The target was replication factor C small subunit from Euryarchaeota.

Target sequence: MRKAINALQSSAAIEREIEKETIYDMAASVRPDEMRKILDSALGGSFDKARDQLSLLIEKGTFSEEIIKVIHRIIFDLDITNDKKVRLIDRLGETEFRITEGADERIQLDALLAYIALME

Starting nanobody, numbered sequentially rather than by an antibody scheme: QVQLVESGGGLVQAGGSLRLSCAASGFTSRIRRMAWYRQAPGKEREWVAAIGTLLGSTRYADSVKGRFTISRDNAKNTVYLQMNSLKPEDTAVYYCNVILRIARGEYQHYWGQGTQVTVSA

Here is the predicted structure of the unmutated complex.
């Protein structure tokens, strides 16, 4: 492998894009109780309600990574079986990997909510 | 600028062990996935293992499951590959790879220079 670090990877354009996106990221957050309501809707079998609630977060600028992290933090407090917690953690990791491989963030989060709504 | 420095390669007998390290610097808070790839002479580069930085989830190629373990120091920007029960077919140049989030929905790969692992029969 040649040193693939070239002018493009270290260019000022890349650094400016990263810095711009960092400022944007700082403007959005999600409260655990907001996410809990969405998860409760999905766990209750209402994918449509959970999806609509998630859409409101995304419209406010909440980033998929923040959503994933908050879901992970509150999984342990959910009133569901350990088997369901393990399956949800495993699926959340799959969602993380798919997004980093370039999958559409909204589609992947909708799929996560559908998975939760179908859990038995 | 993102830079990756691999270490820990070398020559080892079949059945032996090695531990590879990769230290990342530059924009490290933007790293979303760290991985190991390898390339044997005359072959295409192949994925070996990956670890996600948000949740710590791990994945392995079938050929290394149960023998190799990927891990990350939570406070460090360093990923490790513990390679046990090494076989001659594990001989390759091992490359560290990271995925950096440039912007929402935009990801870019970065590669180290590689470290040679040679497993003798």
């Amino acid at each position: 492998m040649r040193k693939a670090i070239n002018a493009l990877q270290s260019s000022a354009a890349i650094e400016r894009e990263i810095e711009k996106e960092t400022i944007y990221d700082m403007a959005a957050s999600v409260r655990p109780d907001e996410m809990r309501k969405i998860l409760d809707s999905a766990l209750g079998g209402s994918f449509d309600k959970a999806r609509d609630q998630l859409s409101l977060l995304i419209e406010k600028g909440t980033f998929s990574e923040e959503i994933i992290k908050v879901i992970h933090r509150i999984i342990f407090d959910l009133d569901i079986t350990n088997d369901k917690k393990v399956r949800l953690i495993d699926r959340l990791g799959e969602t993380e990997f798919r997004i980093t491989e370039g999958a559409d963030e909204r589609i992947q989060l909708d799929a996560l909510l559908a998975y939760i709504a179908l859990m038995e | 600028q993102v830079q990756l420095v691999e270490s820990g390669g070398g020559l080892v007998q079949a059945g032996g062990s090695l531990r590879l390290s990769c230290a990342a610097s530059g924009f490290t808070s933007r790293i979303r996935r760290m991985a190991w790839y390898r390339q044997a002479p005359g072959k295409e580069r192949e994925w070996v293992a990956a670890i996600g930085t948000l949740l710590g989830s791990t994945r392995y190629a079938d050929s290394v499951k149960g023998r190799f373990t990927i891990s990350r120091d939570n406070a460090k920007n360093t990923v490790y590959l513990q390679m046990n029960s090494l076989k001659p077919e594990d001989t390759a140049v091992y490359y560290c790879n990271v995925i950096l989030r440039i912007a929402r929905g935009e990801y870019q790969h970065y590669w180290g220079q590689g470290t040679q692992v040679t497993v003798s029969a």

All structures were modeled, and every effect on binding is a prediction, not a measurement.

The Phe27Leu/Arg59Lys mutant was predicted to bind far more weakly than the starting design. In CDR1, Phe27 had rested against target Glu15 and Ile18, while Arg59 in CDR2 had formed a salt bridge with target Glu94 and lain against Phe97. The mutant could not be placed reliably, so neither replacement could be singled out.

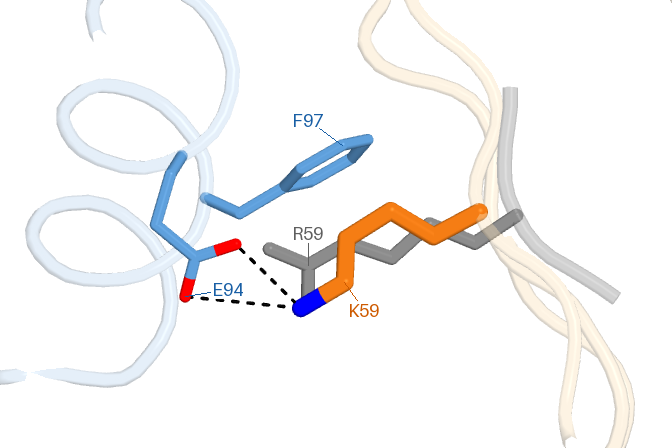
Arg59Lys near target Glu94 and Phe97, with the old side chain in gray, the new one in orange and target residues in blue. Each close-up shows one of several predicted models, with close polar atoms joined by dashes; a bond that most other predictions lack is treated as absent in the text.

Leu55Tyr/Ala103Leu scored far below the starting design. Leu55 had nestled among target Ile68, His72, Leu92 and Glu96, and Ala103 in CDR3 had sat against target Glu17 and Glu21. Both replacements added bulk where room may have been limited, but no dependable binding mode emerged to confirm crowding.

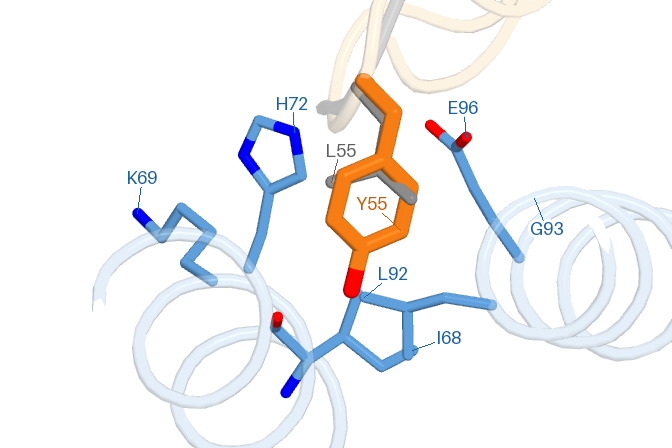
Leu55Tyr overlaid on the earlier design's pose, with target Ile68, His72, Leu92 and Glu96.

Arg33Gln was predicted to weaken binding relative to the start. Glutamine kept this CDR1 position against target Phe97 but exchanged a salt bridge with Glu101 for a hydrogen bond to Thr100, apparently a poor trade. Binder Phe27 also lost its contacts, and Arg30 left target Ile18. A new hydrogen bond from binder Arg104 to the backbone of target Thr62 did not compensate.

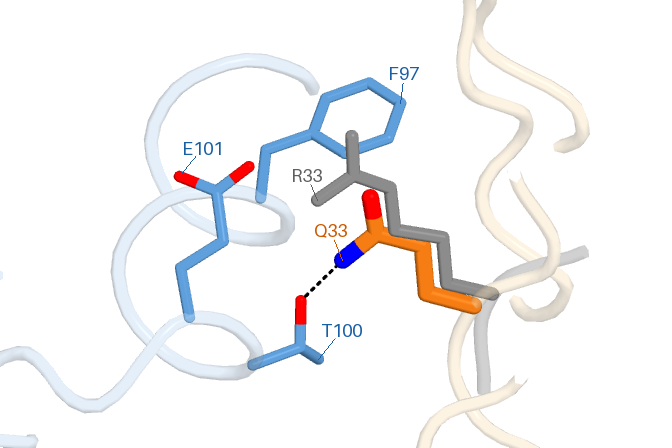
Arg33Gln with target Phe97, Thr100 and Glu101.

The Leu55Ile/Ser57Lys mutant was expected to be a stronger binder than the start and became the best design so far. In CDR2, Ile55 kept the contacts with target Ile68, His72 and Leu92 and the backbone hydrogen bond to Glu96, while its packing moved from Glu96 to Gly93. Ser57 had touched only target Phe97, whereas the longer lysine also lay along Gly93 and Glu94 and formed a salt bridge with Asp90. That charge pair plausibly helped, although the two replacements were not tested apart.

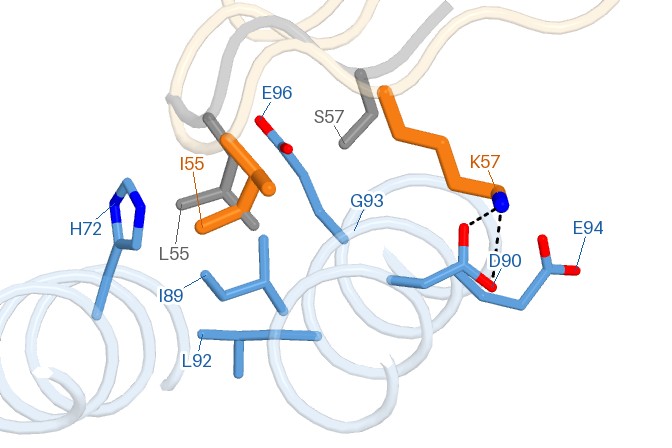
Leu55Ile/Ser57Lys with target His72, Asp90, Leu92, Gly93, Glu94 and Glu96.

Added to that design, Arg59Val was predicted to destabilize the complex. Arg59 had been bridging target Glu94 and Glu101, and the short, neutral valine retained only the contact with Phe97. Binder Lys57 picked up a salt bridge with target Glu94, but binder Ala50 lost touch with target Phe97. Hydrophobic contact alone seemed insufficient between these two acidic residues.

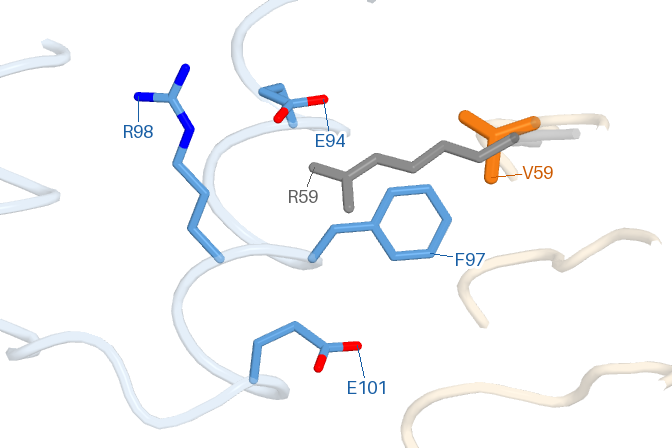
Arg59Val with target Glu94, Phe97, Arg98 and Glu101.

Ile55Leu/Arg104Gly was expected to be a much weaker binder than the best design so far. Arg104 in CDR3 had leaned on target Gly61 and Phe63 and hydrogen-bonded to the Gly61 backbone. Glycine removed that side chain and may have loosened the loop, and the mutant had no reliable placement. Since leucine at 55 had fitted in the starting design, Arg104Gly was the likelier cause, though it was not isolated.

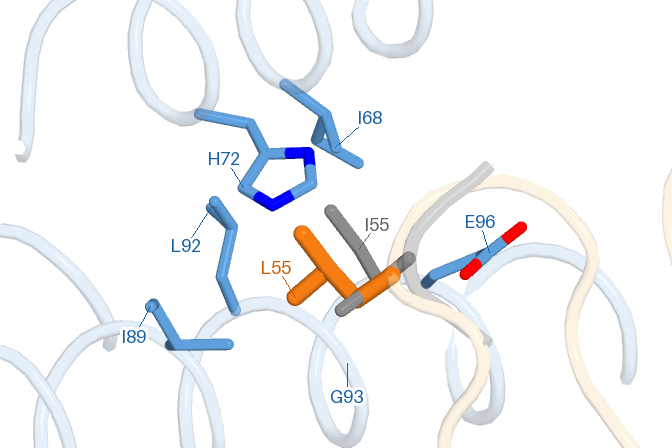
Ile55Leu overlaid on the earlier design's pose, with target Ile68, His72, Leu92 and Gly93.

Tyr107Asp was predicted to weaken binding greatly. This CDR3 tyrosine had covered target Ile99 and Thr100, and with aspartate the model settled on no convincing complex. Losing the ring probably cost packing, and a negative charge was likely unwelcome on such an acidic surface.

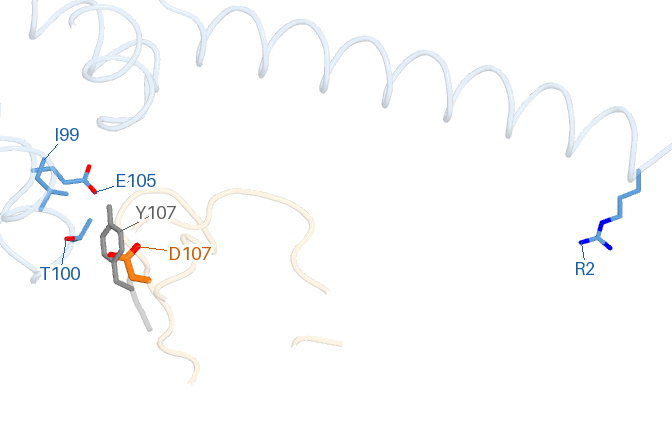
Tyr107Asp with target Arg2, Ile99, Thr100 and Glu105.

Phe27Leu/Gly52Lys scored about level with the best design so far and was not carried forward. The nanobody bound in a different orientation, in which Leu27 had no lasting contact to replace those of Phe27 with target Glu15 and Ile18. Gly52 in CDR2 had only grazed target Glu96 and Phe97, but the lysine met target Phe63, hydrogen-bonded to Ser64 and formed salt bridges with Glu65 and Glu105. These belonged to a rearranged interface, so they did not simply add to the old contacts.

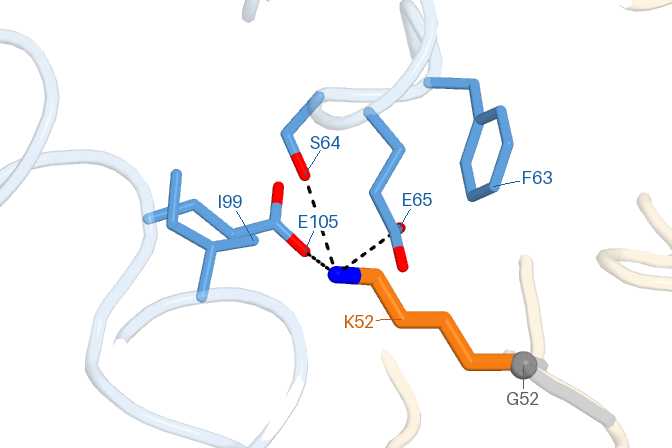
Gly52Lys with target Phe63, Ser64, Glu65 and Glu105, the old binder overlaid on the new pose.

With Ile102Tyr/Tyr107Asn, the nanobody was predicted to bind much more weakly. Ile102 in CDR3 had fitted against target Ile14, Glu17 and Ile18, and Tyr107 against target Ile99 and Thr100. The first replacement may have crowded its site and the second left too little nonpolar surface, but the modeled complex was too uncertain to tell.

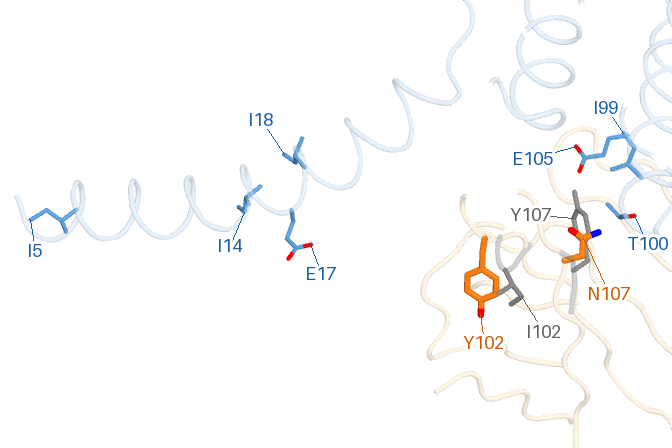
Ile102Tyr/Tyr107Asn with target Ile14, Glu17, Ile18, Ile99 and Thr100.

The Gly52Leu/Gly105Phe mutant scored far below the best design so far. Gly105 in CDR3 had made a backbone hydrogen bond to target Arg2. In a changed binding mode, Phe105 occupied the patch around target Ile68, His72, Leu92 and Gly93 that binder Ile55 had held, while Leu52 merely brushed target Glu105. The ring's extensive contacts apparently did not repay the loss of the original arrangement.

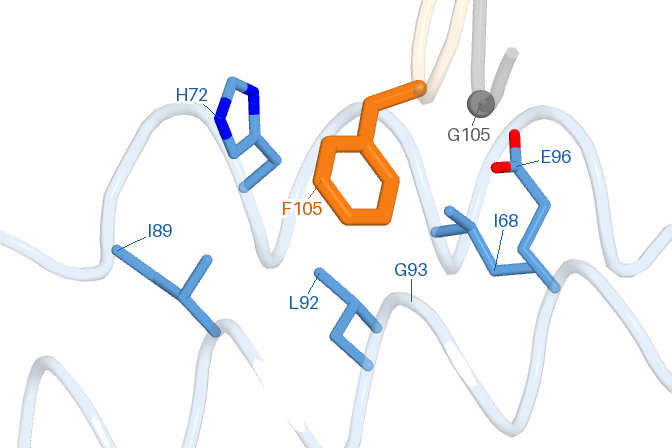
Gly105Phe with target Ile68, His72, Leu92, Gly93 and Glu96, the old binder overlaid on the new pose.

Arg30Gln was expected to give a weaker binder. The CDR1 arginine had touched target Ile18 and paired with Asp25, whereas glutamine held no consistent contact. The nanobody shifted, taking its Phe27 off target Glu15 and Ile18 and its Leu54 off target Lys69, although Lys57 gained a salt bridge with target Glu94. The Arg30 charge pair may therefore have helped anchor CDR1.

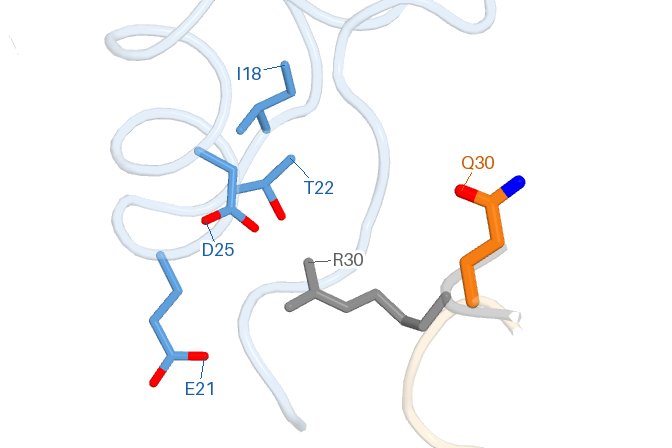
Arg30Gln with target Ile18, Glu21, Thr22 and Asp25.

Ser29Glu was predicted to strengthen binding and joined Leu55Ile/Ser57Lys in the best design so far. Neither serine nor glutamate at this CDR1 position made a persistent contact with the target, so the contacts did not explain the gain.

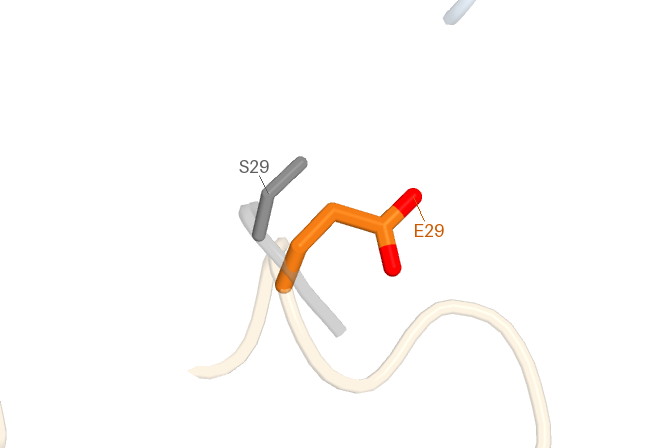
Ser29Glu, with no target residue close enough to be drawn.

Lys57Leu scored below this updated design. Leucine still lay against target Gly93 and Phe97 but gave up the salt bridge with Asp90 and the contact with Glu94. New contacts appeared elsewhere, including binder Arg59 with target Asp90 and binder Ile99 with target Thr100. They did not make up the difference, which suggested that the positive charge at 57 mattered.

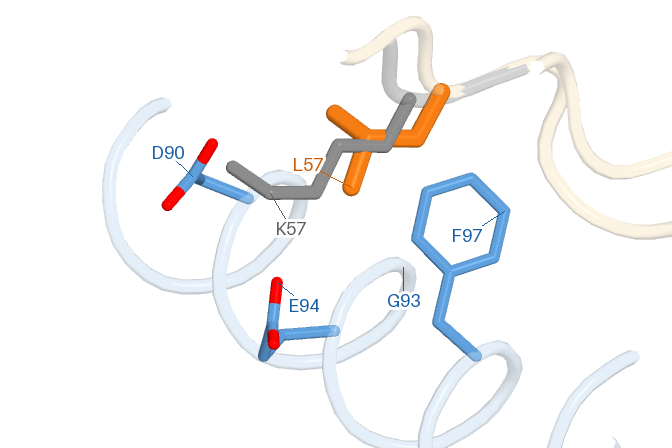
Lys57Leu with target Asp90, Gly93, Glu94 and Phe97.

Arg104Trp/Tyr110Trp was predicted to destabilize the complex severely. Arg104 had engaged the target loop at Gly61 and Phe63, while Tyr110, at the end of CDR3, had scarcely reached target Ile14. No trustworthy placement was found. A rigid, neutral ring may have been a poor substitute for arginine at 104, although a role for Trp110 could not be excluded.

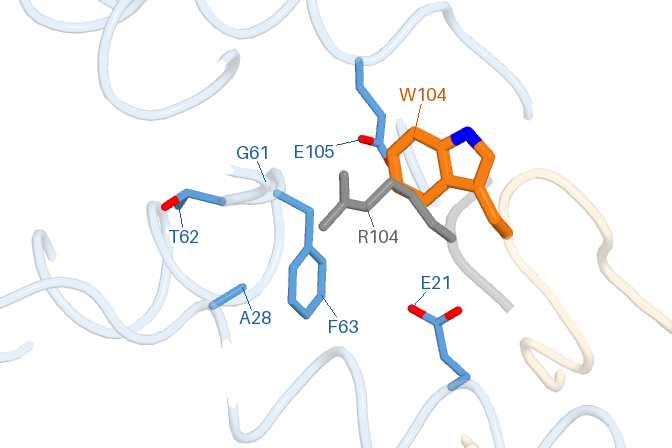
Arg104Trp overlaid on the earlier design's pose, with target Glu21, Gly61, Thr62 and Phe63.

The Gly105Arg/Glu106Lys mutant was predicted to bind more tightly than the best design so far, and both replacements were kept. Binder Gly105 had hardly touched target Glu105, but arginine formed a salt bridge with it. Binder Glu106 had held a negative charge close to target Glu17, and lysine turned that likely repulsion into another salt bridge. Elsewhere, binder Arg30 gained a hydrogen bond to the backbone of target Ile18, and binder Arg101 lost a salt bridge with target Glu21. Both new charges suited the acidic surface, but their separate contributions were unknown.

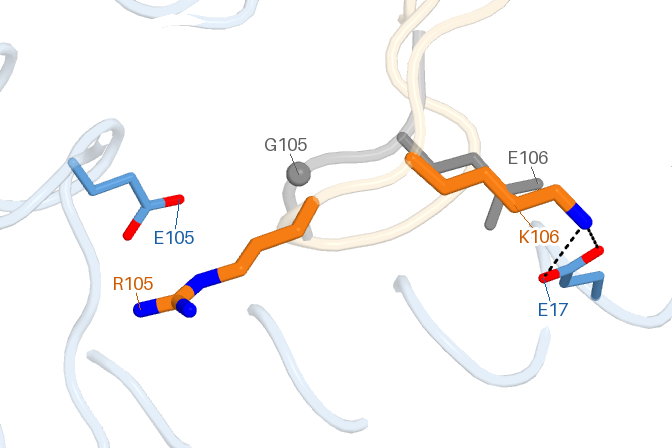
Gly105Arg/Glu106Lys with target Glu17 and Glu105.

The best design overall carried Ser29Glu/Leu55Ile/Ser57Lys/Gly105Arg/Glu106Lys. It was expected to be a far stronger binder than the start, and its interface was modeled with confidence.

Final sequence: QVQLVESGGGLVQAGGSLRLSCAASGFTERIRRMAWYRQAPGKEREWVAAIGTLIGKTRYADSVKGRFTISRDNAKNTVYLQMNSLKPEDTAVYYCNVILRIARRKYQHYWGQGTQVTVSA

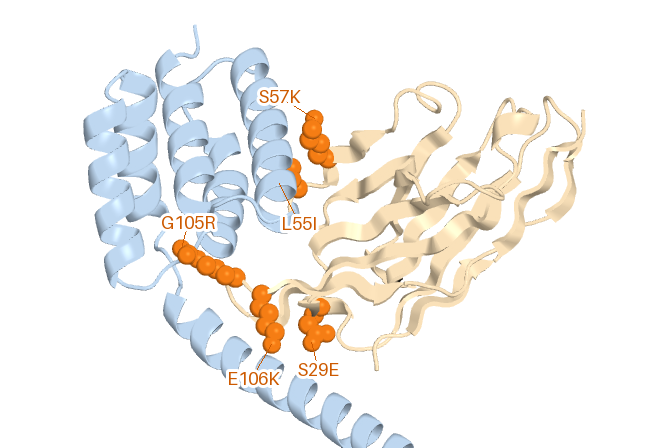
The final complex, with the target in pale blue, the binder in pale orange and the side chains that differ from the start as orange spheres.

Overall, the predictions favored long, positively charged side chains facing the target's acidic helices. Naming the binder residue first, the main pairs were Arg30 with Asp25, Arg33 with Glu101, Lys57 with Asp90, and Arg59 with Glu94 and Glu101. A neutral replacement at each was predicted to weaken binding. Arg105 and Lys106, favored together, extended the pattern to target Glu105 and Glu17. Binder Arg32 and Arg101 also formed salt bridges with target Glu65 but were never varied. Placement seemed to matter more than net charge, since Glu29 was favored away from the contact surface.

The predictions also favored a medium-sized aliphatic residue at binder position 55, against target Ile68, His72 and Leu92, with the backbone of binder residues 53 to 55 hydrogen-bonding to target Glu96. They supported keeping the Tyr107 ring against target Thr100 and, on the weaker evidence of double mutants, binder Phe27, Ile102, Ala103 and Arg104. They argued against removing paired positive charges or putting acidic residues into the interface. Added hydrophobic bulk also fared badly: every mutant that introduced it at binder position 52, 55, 102, 103, 105 or 110 scored far below its parent, although none of those replacements was tested alone.